User: What surface does this minibinder cover on its target, a W2 domain-containing protein from Mesangiospermae?

Target: MLWDVLMEAVQWSGKNQQQNSNSALRQVKAWAGLLNAFCTTGKLELELIYKVQTQCYEDAKLMKLFPEIIRTLYDHDVLAEDTILLWFRKGSNQKGRQSFVKALEPFVKWLEEAEEEE

Starting binder: HRRRAYLSRAERLRAILDMFRALESDADRKLALRALASYEPPREDAREAYREVLREYRRIRAQ

Here is the predicted structure of the unmutated complex.
């Protein structure tokens, strides 16, 4: 899987959570164009969210970064609003879901309010 | 207000090549090729991107 390959190359040189967070987010931003090339349908975008969710659940260095990773992927046009909302409301991956849904709620509320303003 | 704009196939290929040309290390270039080769399921746009990125990689290495 593309996500797994890219994240294996993250340089974990930080001595604290902030430095590790910056390294992971830099990797996501650097490779957003390539991630976009594989996410040509909402199904593929949702599968990417499930991969991110599983990795954040299994890797303590990434666990608190889930909402920032999702936001970064949205900002770089990898994930559509509709896909993020679908995951939030009905996502089937249960790994850490309660915590990750709660953490993403402010971003989802922002997305829903922007949609209404149109 | 933000919505994902889906790029055309040609726009996606150009974006990938622009990203690839900006890579500064051979390790990152090899990573990009490995990632492109790992696509699932087989897709013509992913194969096209792999071929174009590989061609660009060979051009860089020949310099």
């Amino acid at each position: 899987m593309l996500w797994d390959v890219l994240m294996e190359a993250v340089q974990w040189s930080g001595k604290n959570q902030q430095q590790n967070s910056n390294s992971a987010l830099r990797q996501v931003k650097a490779w957003a164009g390539l991630l976009n090339a594989f996410c040509t349908t909402g199904k593929l975008e949702l599968e990417l969210i499930y991969k991110v969710q599983t990795q954040c659940y299994e890797d303590a260095k990434l666990m608190k970064l889930f909402p920032e990773i999702i936001r970064t992927l949205y900002d770089h046009d990898v994930l559509a609003e509709d896909t993020i909302l679908l995951w939030f409301r009905k996502g089937s991956n249960q790994k850490g879901r309660q915590s990750f849904v709660k953490a993403l709620e402010p971003f989802v509320k922002w997305l829903e309010e922007a949609e209404e303003e149109e | 207000h933000r919505r994902r704009a889906y790029l055309s196939r040609a726009e996606r290929l150009r974006a990938i090549l622009d990203m690839f040309r900006a890579l500064e290390s051979d390790a990152d270039r090899k990573l990009a090729l490995r990632a492109l080769a790992s696509y699932e399921p087989p897709r013509e746009d992913a194969r096209e991107a792999y071929r174009e990125v590989l061609r660009e990689y060979r051009r860089i290495r020949a310099q």

Expert: The site spans target helices bearing L2, W31, L34, F38 and E45, plus loops around T40 and D77. The starting binder, our first parent, has no reliable placement. All structures and binding outcomes here come from computation, not measurement.

User: I can only afford variants that improve binding. Does Y6→P, L7→M, D28→N and L31→F qualify?

Expert: It doesn't; predicted binding drops. Positions 6 and 7 lie in a loop, 28 and 31 in helix 2. Neither design docks convincingly, so contacts offer no explanation.

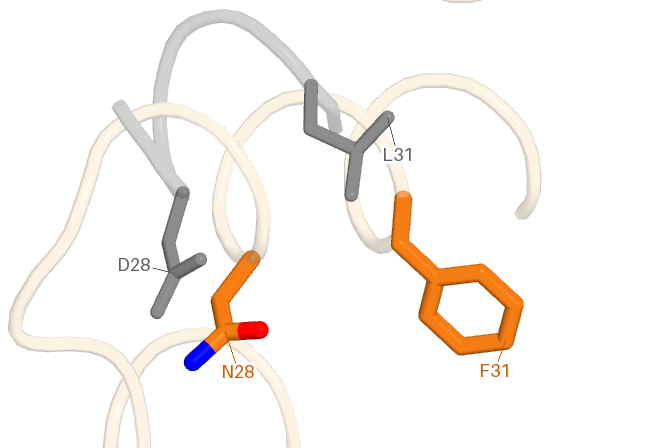
L31→F and D28→N, with no target residue nearby; close-ups show old side chains gray, new ones orange and target residues blue. Throughout, dashed lines are the polar contacts of just the one model drawn; the text follows the consensus of the predictions, so the two can differ.

User: What is Y39→E likely to do?

Expert: It is predicted to enhance binding, making this the parent. The binder now has a defined pose, with E39 in helix 2 touching target L2 and hydrogen-bonding to its backbone. Glutamate may suit the exposed backbone NH groups near the target's N-terminus.

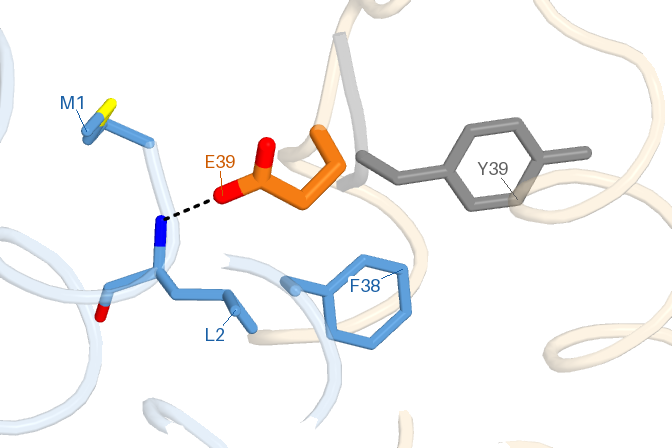
Y39→E with target M1, L2 and F38.

User: True or false: A32→L boosts affinity.

Expert: True, predicted affinity rises, and this becomes the parent. Alanine in helix 2 touches only target W31; leucine also reaches L34, probably filling a hydrophobic patch better. Binder M19 and R43 gain contacts with target G33 and F38, while A35 loses target L6.

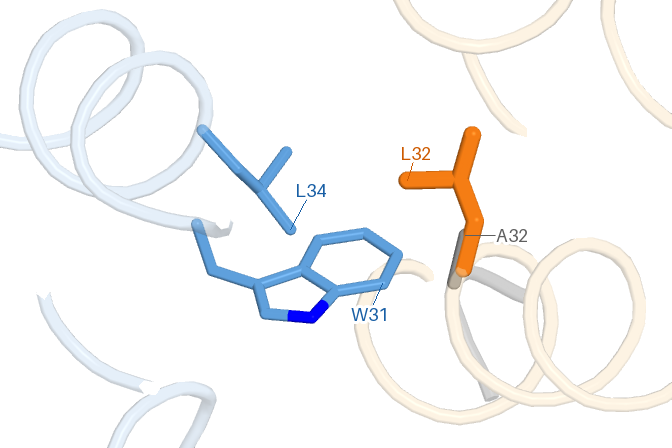
A32→L with target W31 and L34.

User: Is I16→W, E39→W, R43→F and A46→V bad news?

Expert: Yes, very bad in the model, with no dependable pose left. In the parent, all four touch target F38, I16 in helix 1 also meets L34 and A37, and E39 and R43 hydrogen-bond to target backbone. Crowding and lost bonds are both plausible causes.

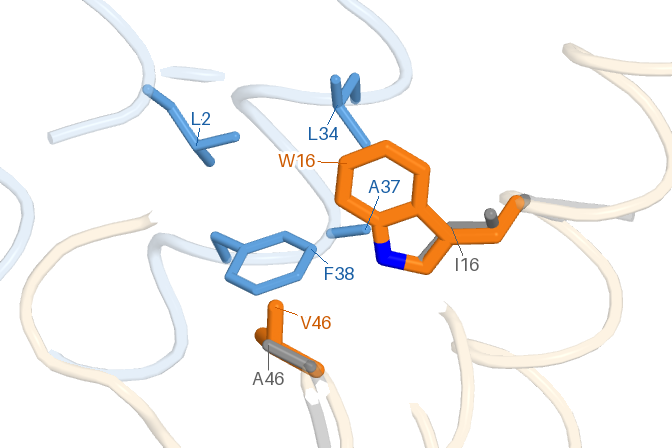
I16→W and A46→V on the parent's pose, with target L2, L34, A37 and F38.

User: Is M19→I with R51→E stronger or weaker than the parent?

Expert: Weaker, by prediction. In helix 1, isoleucine keeps methionine's contacts with target G33 and L34 but loses W31. Position 51 in helix 3 has no lasting target contact either way. Neither substitution can be blamed separately.

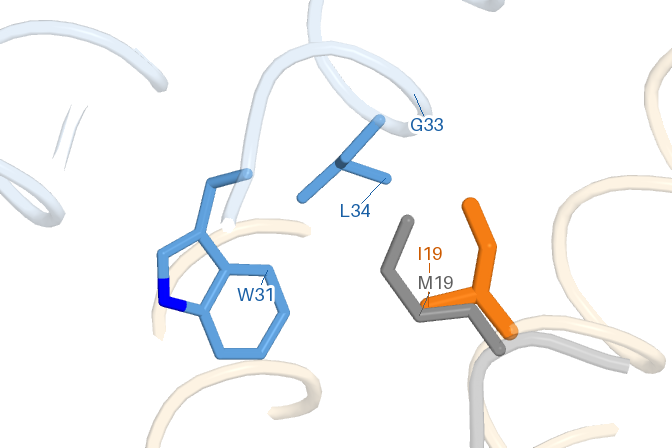
M19→I with target W31, G33 and L34.

User: Does E44→D earn a place in my budget?

Expert: No; computed binding is about flat, so the parent stays. Neither acid at this helix 3 position engages the target steadily, though binder E39 stops packing against target L2.

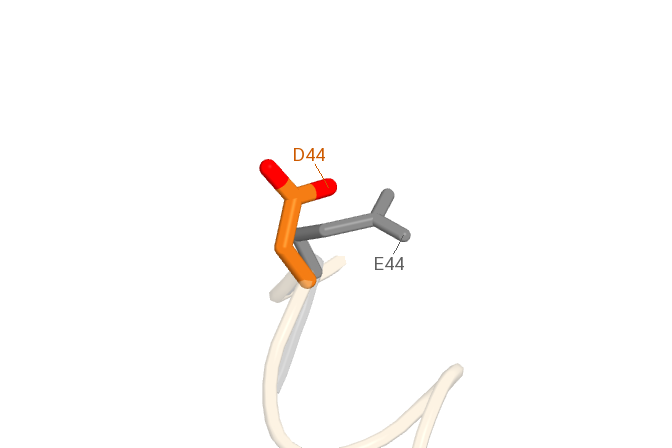
E44→D, with no target residue nearby.

User: What should M19→I with A46→I do?

Expert: The pair is expected to enhance binding, so both carry forward. I19 again loses target W31, and binder R4, I16 and E39 each shed a contact. In helix 3, I46 touches target F38 as alanine does; its larger surface may cover the ring better, though this pair doesn't isolate that.

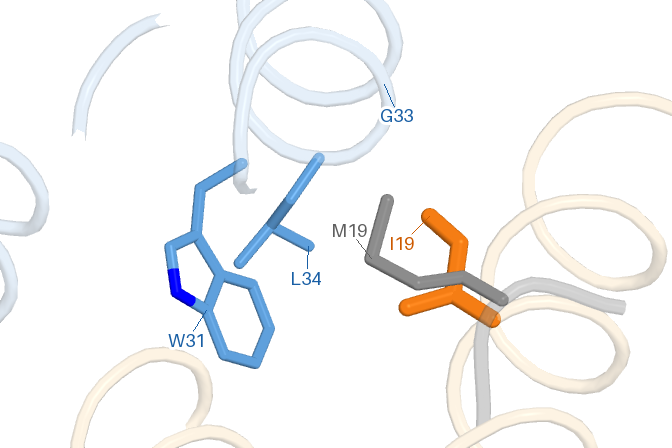
M19→I with target W31, G33 and L34.

User: True or false: R2→L, R4→W, Y6→W and I46→Y raises affinity.

Expert: False; predicted affinity plunges and the pose becomes uncertain. In the parent's opening loop, R4 hydrogen-bonds to the backbone of target N36, C39, D77 and V78 and forms a salt bridge with E45. Tryptophan cannot reproduce that network, a likely cause. However, the other substitutions also replace residues touching the target: R2 at Y74, Y6 at T40 and E45, and I46 at F38.

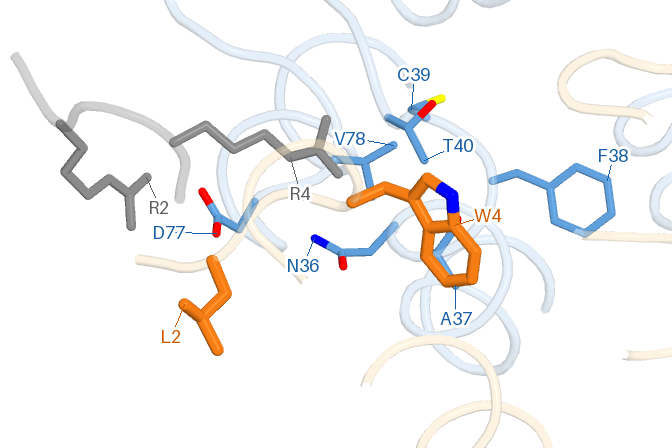
R4→W and R2→L on the parent's pose, with target N36 through T40, D77 and V78.

User: Would E39→Y with E40→R hurt?

Expert: Yes, predicted binding suffers. Tyrosine touches target F38 as glutamate does, and position 40 stays off the interface, but binder S38 loses its hydrogen bond to target L2's backbone. Removing two acids may make helix 2 less suited to the target's N-terminus.

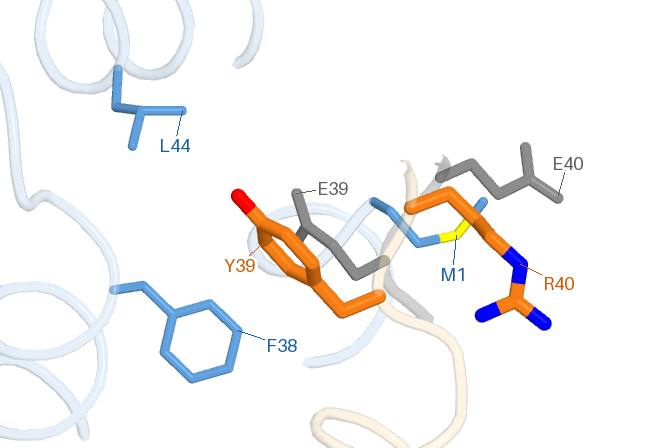
E39→Y and E40→R with target M1, F38 and L44.

User: Is I46→V stronger or weaker?

Expert: Weaker in the model, although binder R2 gains a salt bridge with target D77. Both side chains touch target F38, but valine is one carbon smaller and presumably packs less fully.

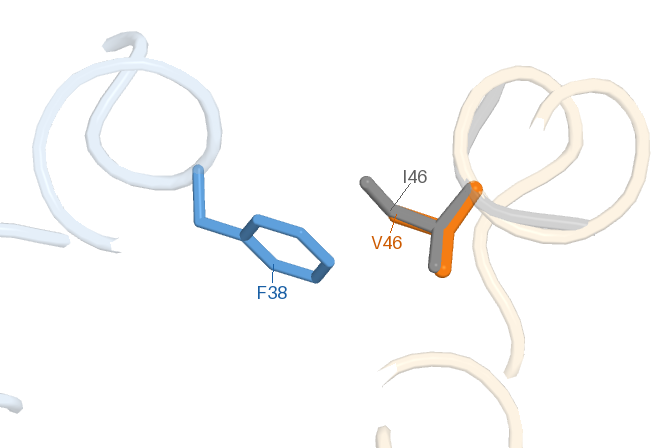
I46→V with target F38.

User: Is R2→P worth paying for?

Expert: No; expected binding falls. Position 2 trades target Y74 for D82. Binder Y6 gains contacts, but R4 loses its backbone hydrogen bonds to target N36 and C39. Proline's rigid ring may shift the loop that positions R4.

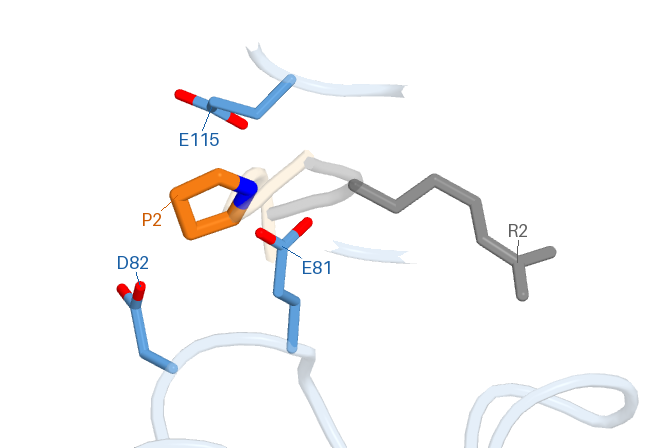
R2→P with target E81, D82 and E115.

User: What is the likely effect of R12→E with L31→Q?

Expert: Predicted binding is much weaker, with no trustworthy pose. The parent's R12, in helix 1, rests against target A37 and T40, while L31 nestles among V5, L6, A9 and W31. Polar glutamine probably suits that greasy patch poorly, but the charge reversal may matter too.

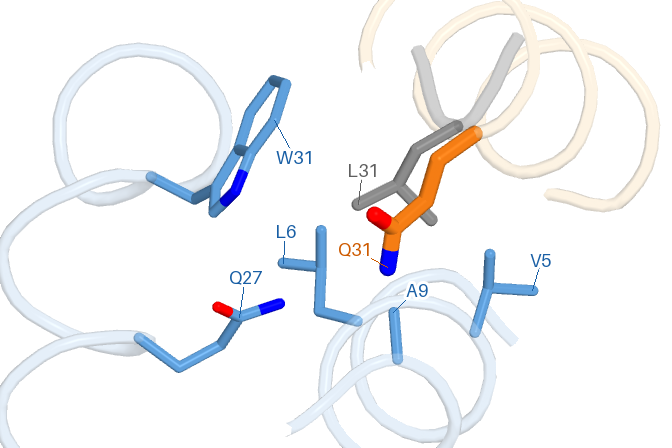
L31→Q on the parent's pose, with target V5, L6, A9, Q27 and W31.

User: True or false: R2→K with R4→V improves affinity.

Expert: False; computed affinity declines. Lysine leaves target Y74 and only grazes E81. Valine makes no lasting contact, so R4's hydrogen bonds and salt bridge disappear, which seems the likelier cause.

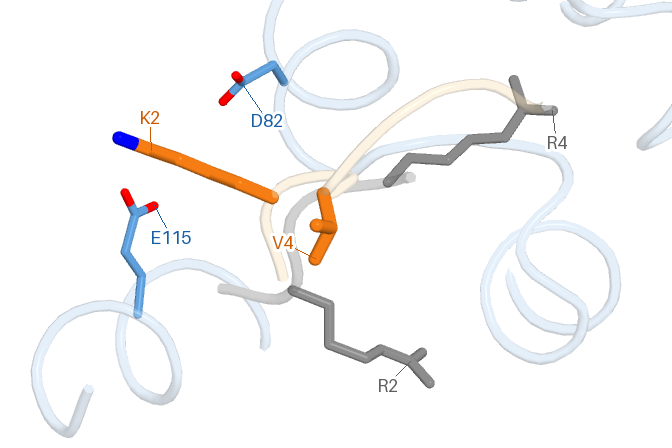
R4→V and R2→K with target D82 and E115.

User: Is H1→N with E39→F harmful?

Expert: Yes, severely so by prediction. H1 only brushes target E115 and E39 touches F38; neither replacement holds a steady contact. An aromatic at 39 again accompanies a decline, though these few lost contacts hardly explain its size.

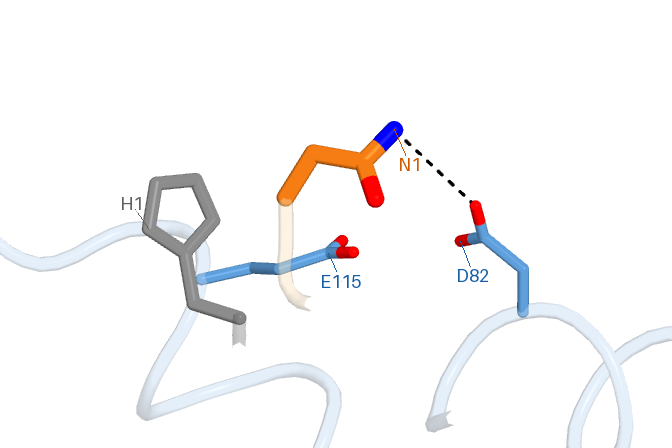
H1→N with target D82 and E115.

User: Is P42→E predicted to bind more strongly or more weakly?

Expert: Neither; it is predicted about on par, and the parent stays. Both residues, at the end of helix 2, lack steady target contacts. Binder R12 gains a hydrogen bond to target A37's backbone, while R4 stops packing against C39.

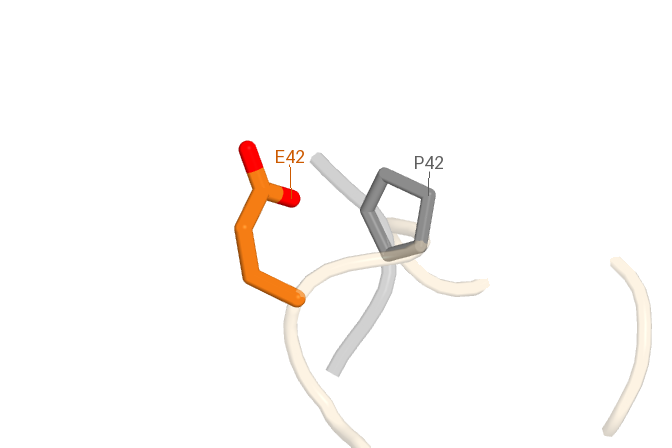
P42→E, with no target residue nearby.

User: Does E40→A, P41→D, P42→E and E44→D make my budget?

Expert: It does; predicted binding rises, giving a new parent. None of these positions, where helix 2 leads into helix 3, holds the target before or after. Replacing two prolines may let the binder settle differently: H1 gains target A114, R12 bonds to A37's backbone and E39 regains L2. Meanwhile, binder R2 loses target Y74, and L36 and I46 lose F38.

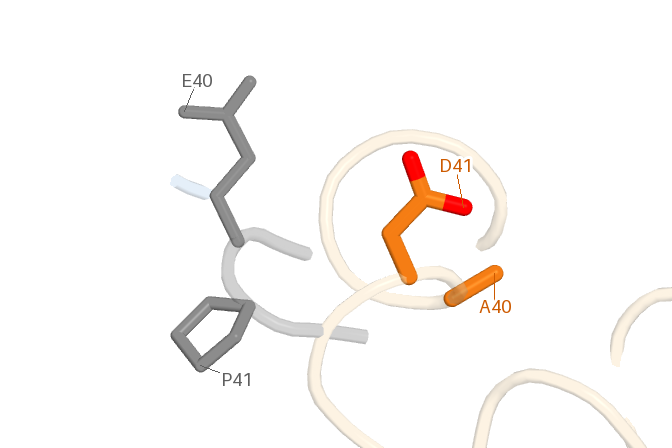
E40→A and P41→D, with no target residue nearby.

User: What would R4→D, R12→S, E39→T and R43→F do?

Expert: They are predicted to diminish binding sharply, leaving no credible pose. All four original residues hydrogen-bond to target backbone, R12 at A37, E39 at L2 and R43 at F38. Aspartate at 4 would also face target E45 with a like charge. Their separate effects are unresolved.

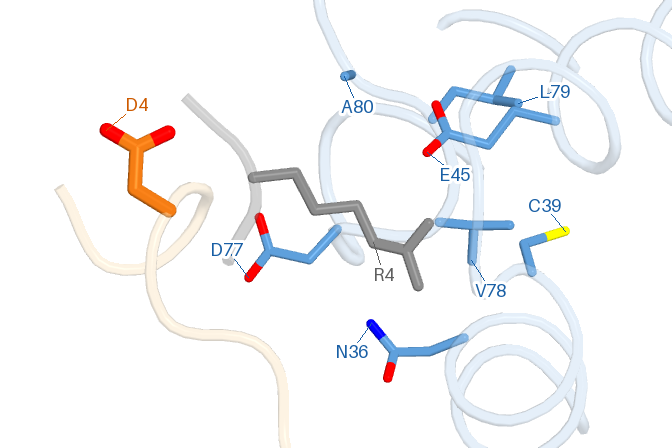
R4→D on the parent's pose, with target N36, C39, E45 and D77 through A80.

User: Which design comes out best, and what does this target want?

Expert: The best carries M19→I, A32→L, Y39→E, E40→A, P41→D, P42→E, E44→D and A46→I. It has a confident modelled interface and is predicted to bind far better than the start.

Final binder: HRRRAYLSRAERLRAILDIFRALESDADRKLLLRALASEADERDDIREAYREVLREYRRIRAQ

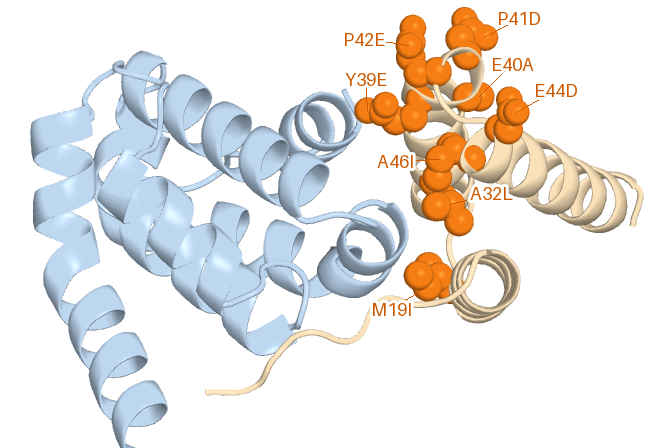
The final complex, target pale blue and binder pale orange, with substituted side chains as orange spheres.

The predictions favor arginine at binder position 4, bonding to the target's backbone and E45, alongside Y6, which also bonds to E45. They favor glutamate at 39 beside the target's N-terminus, with R12 and R43 bonding to the backbone of target A37 and F38.

Aliphatic side chains cover the hydrophobic face: binder L31 on target V5, L6, A9 and W31, L32 on W31 and L34, and I16 and I19 around L34. Isoleucine is preferred over valine at 46, although its F38 contact is absent from the final model.

Avoid proline at 2, aromatics at 39, and replacing R4 or making L31 polar, remembering that much of this evidence comes from combined substitutions.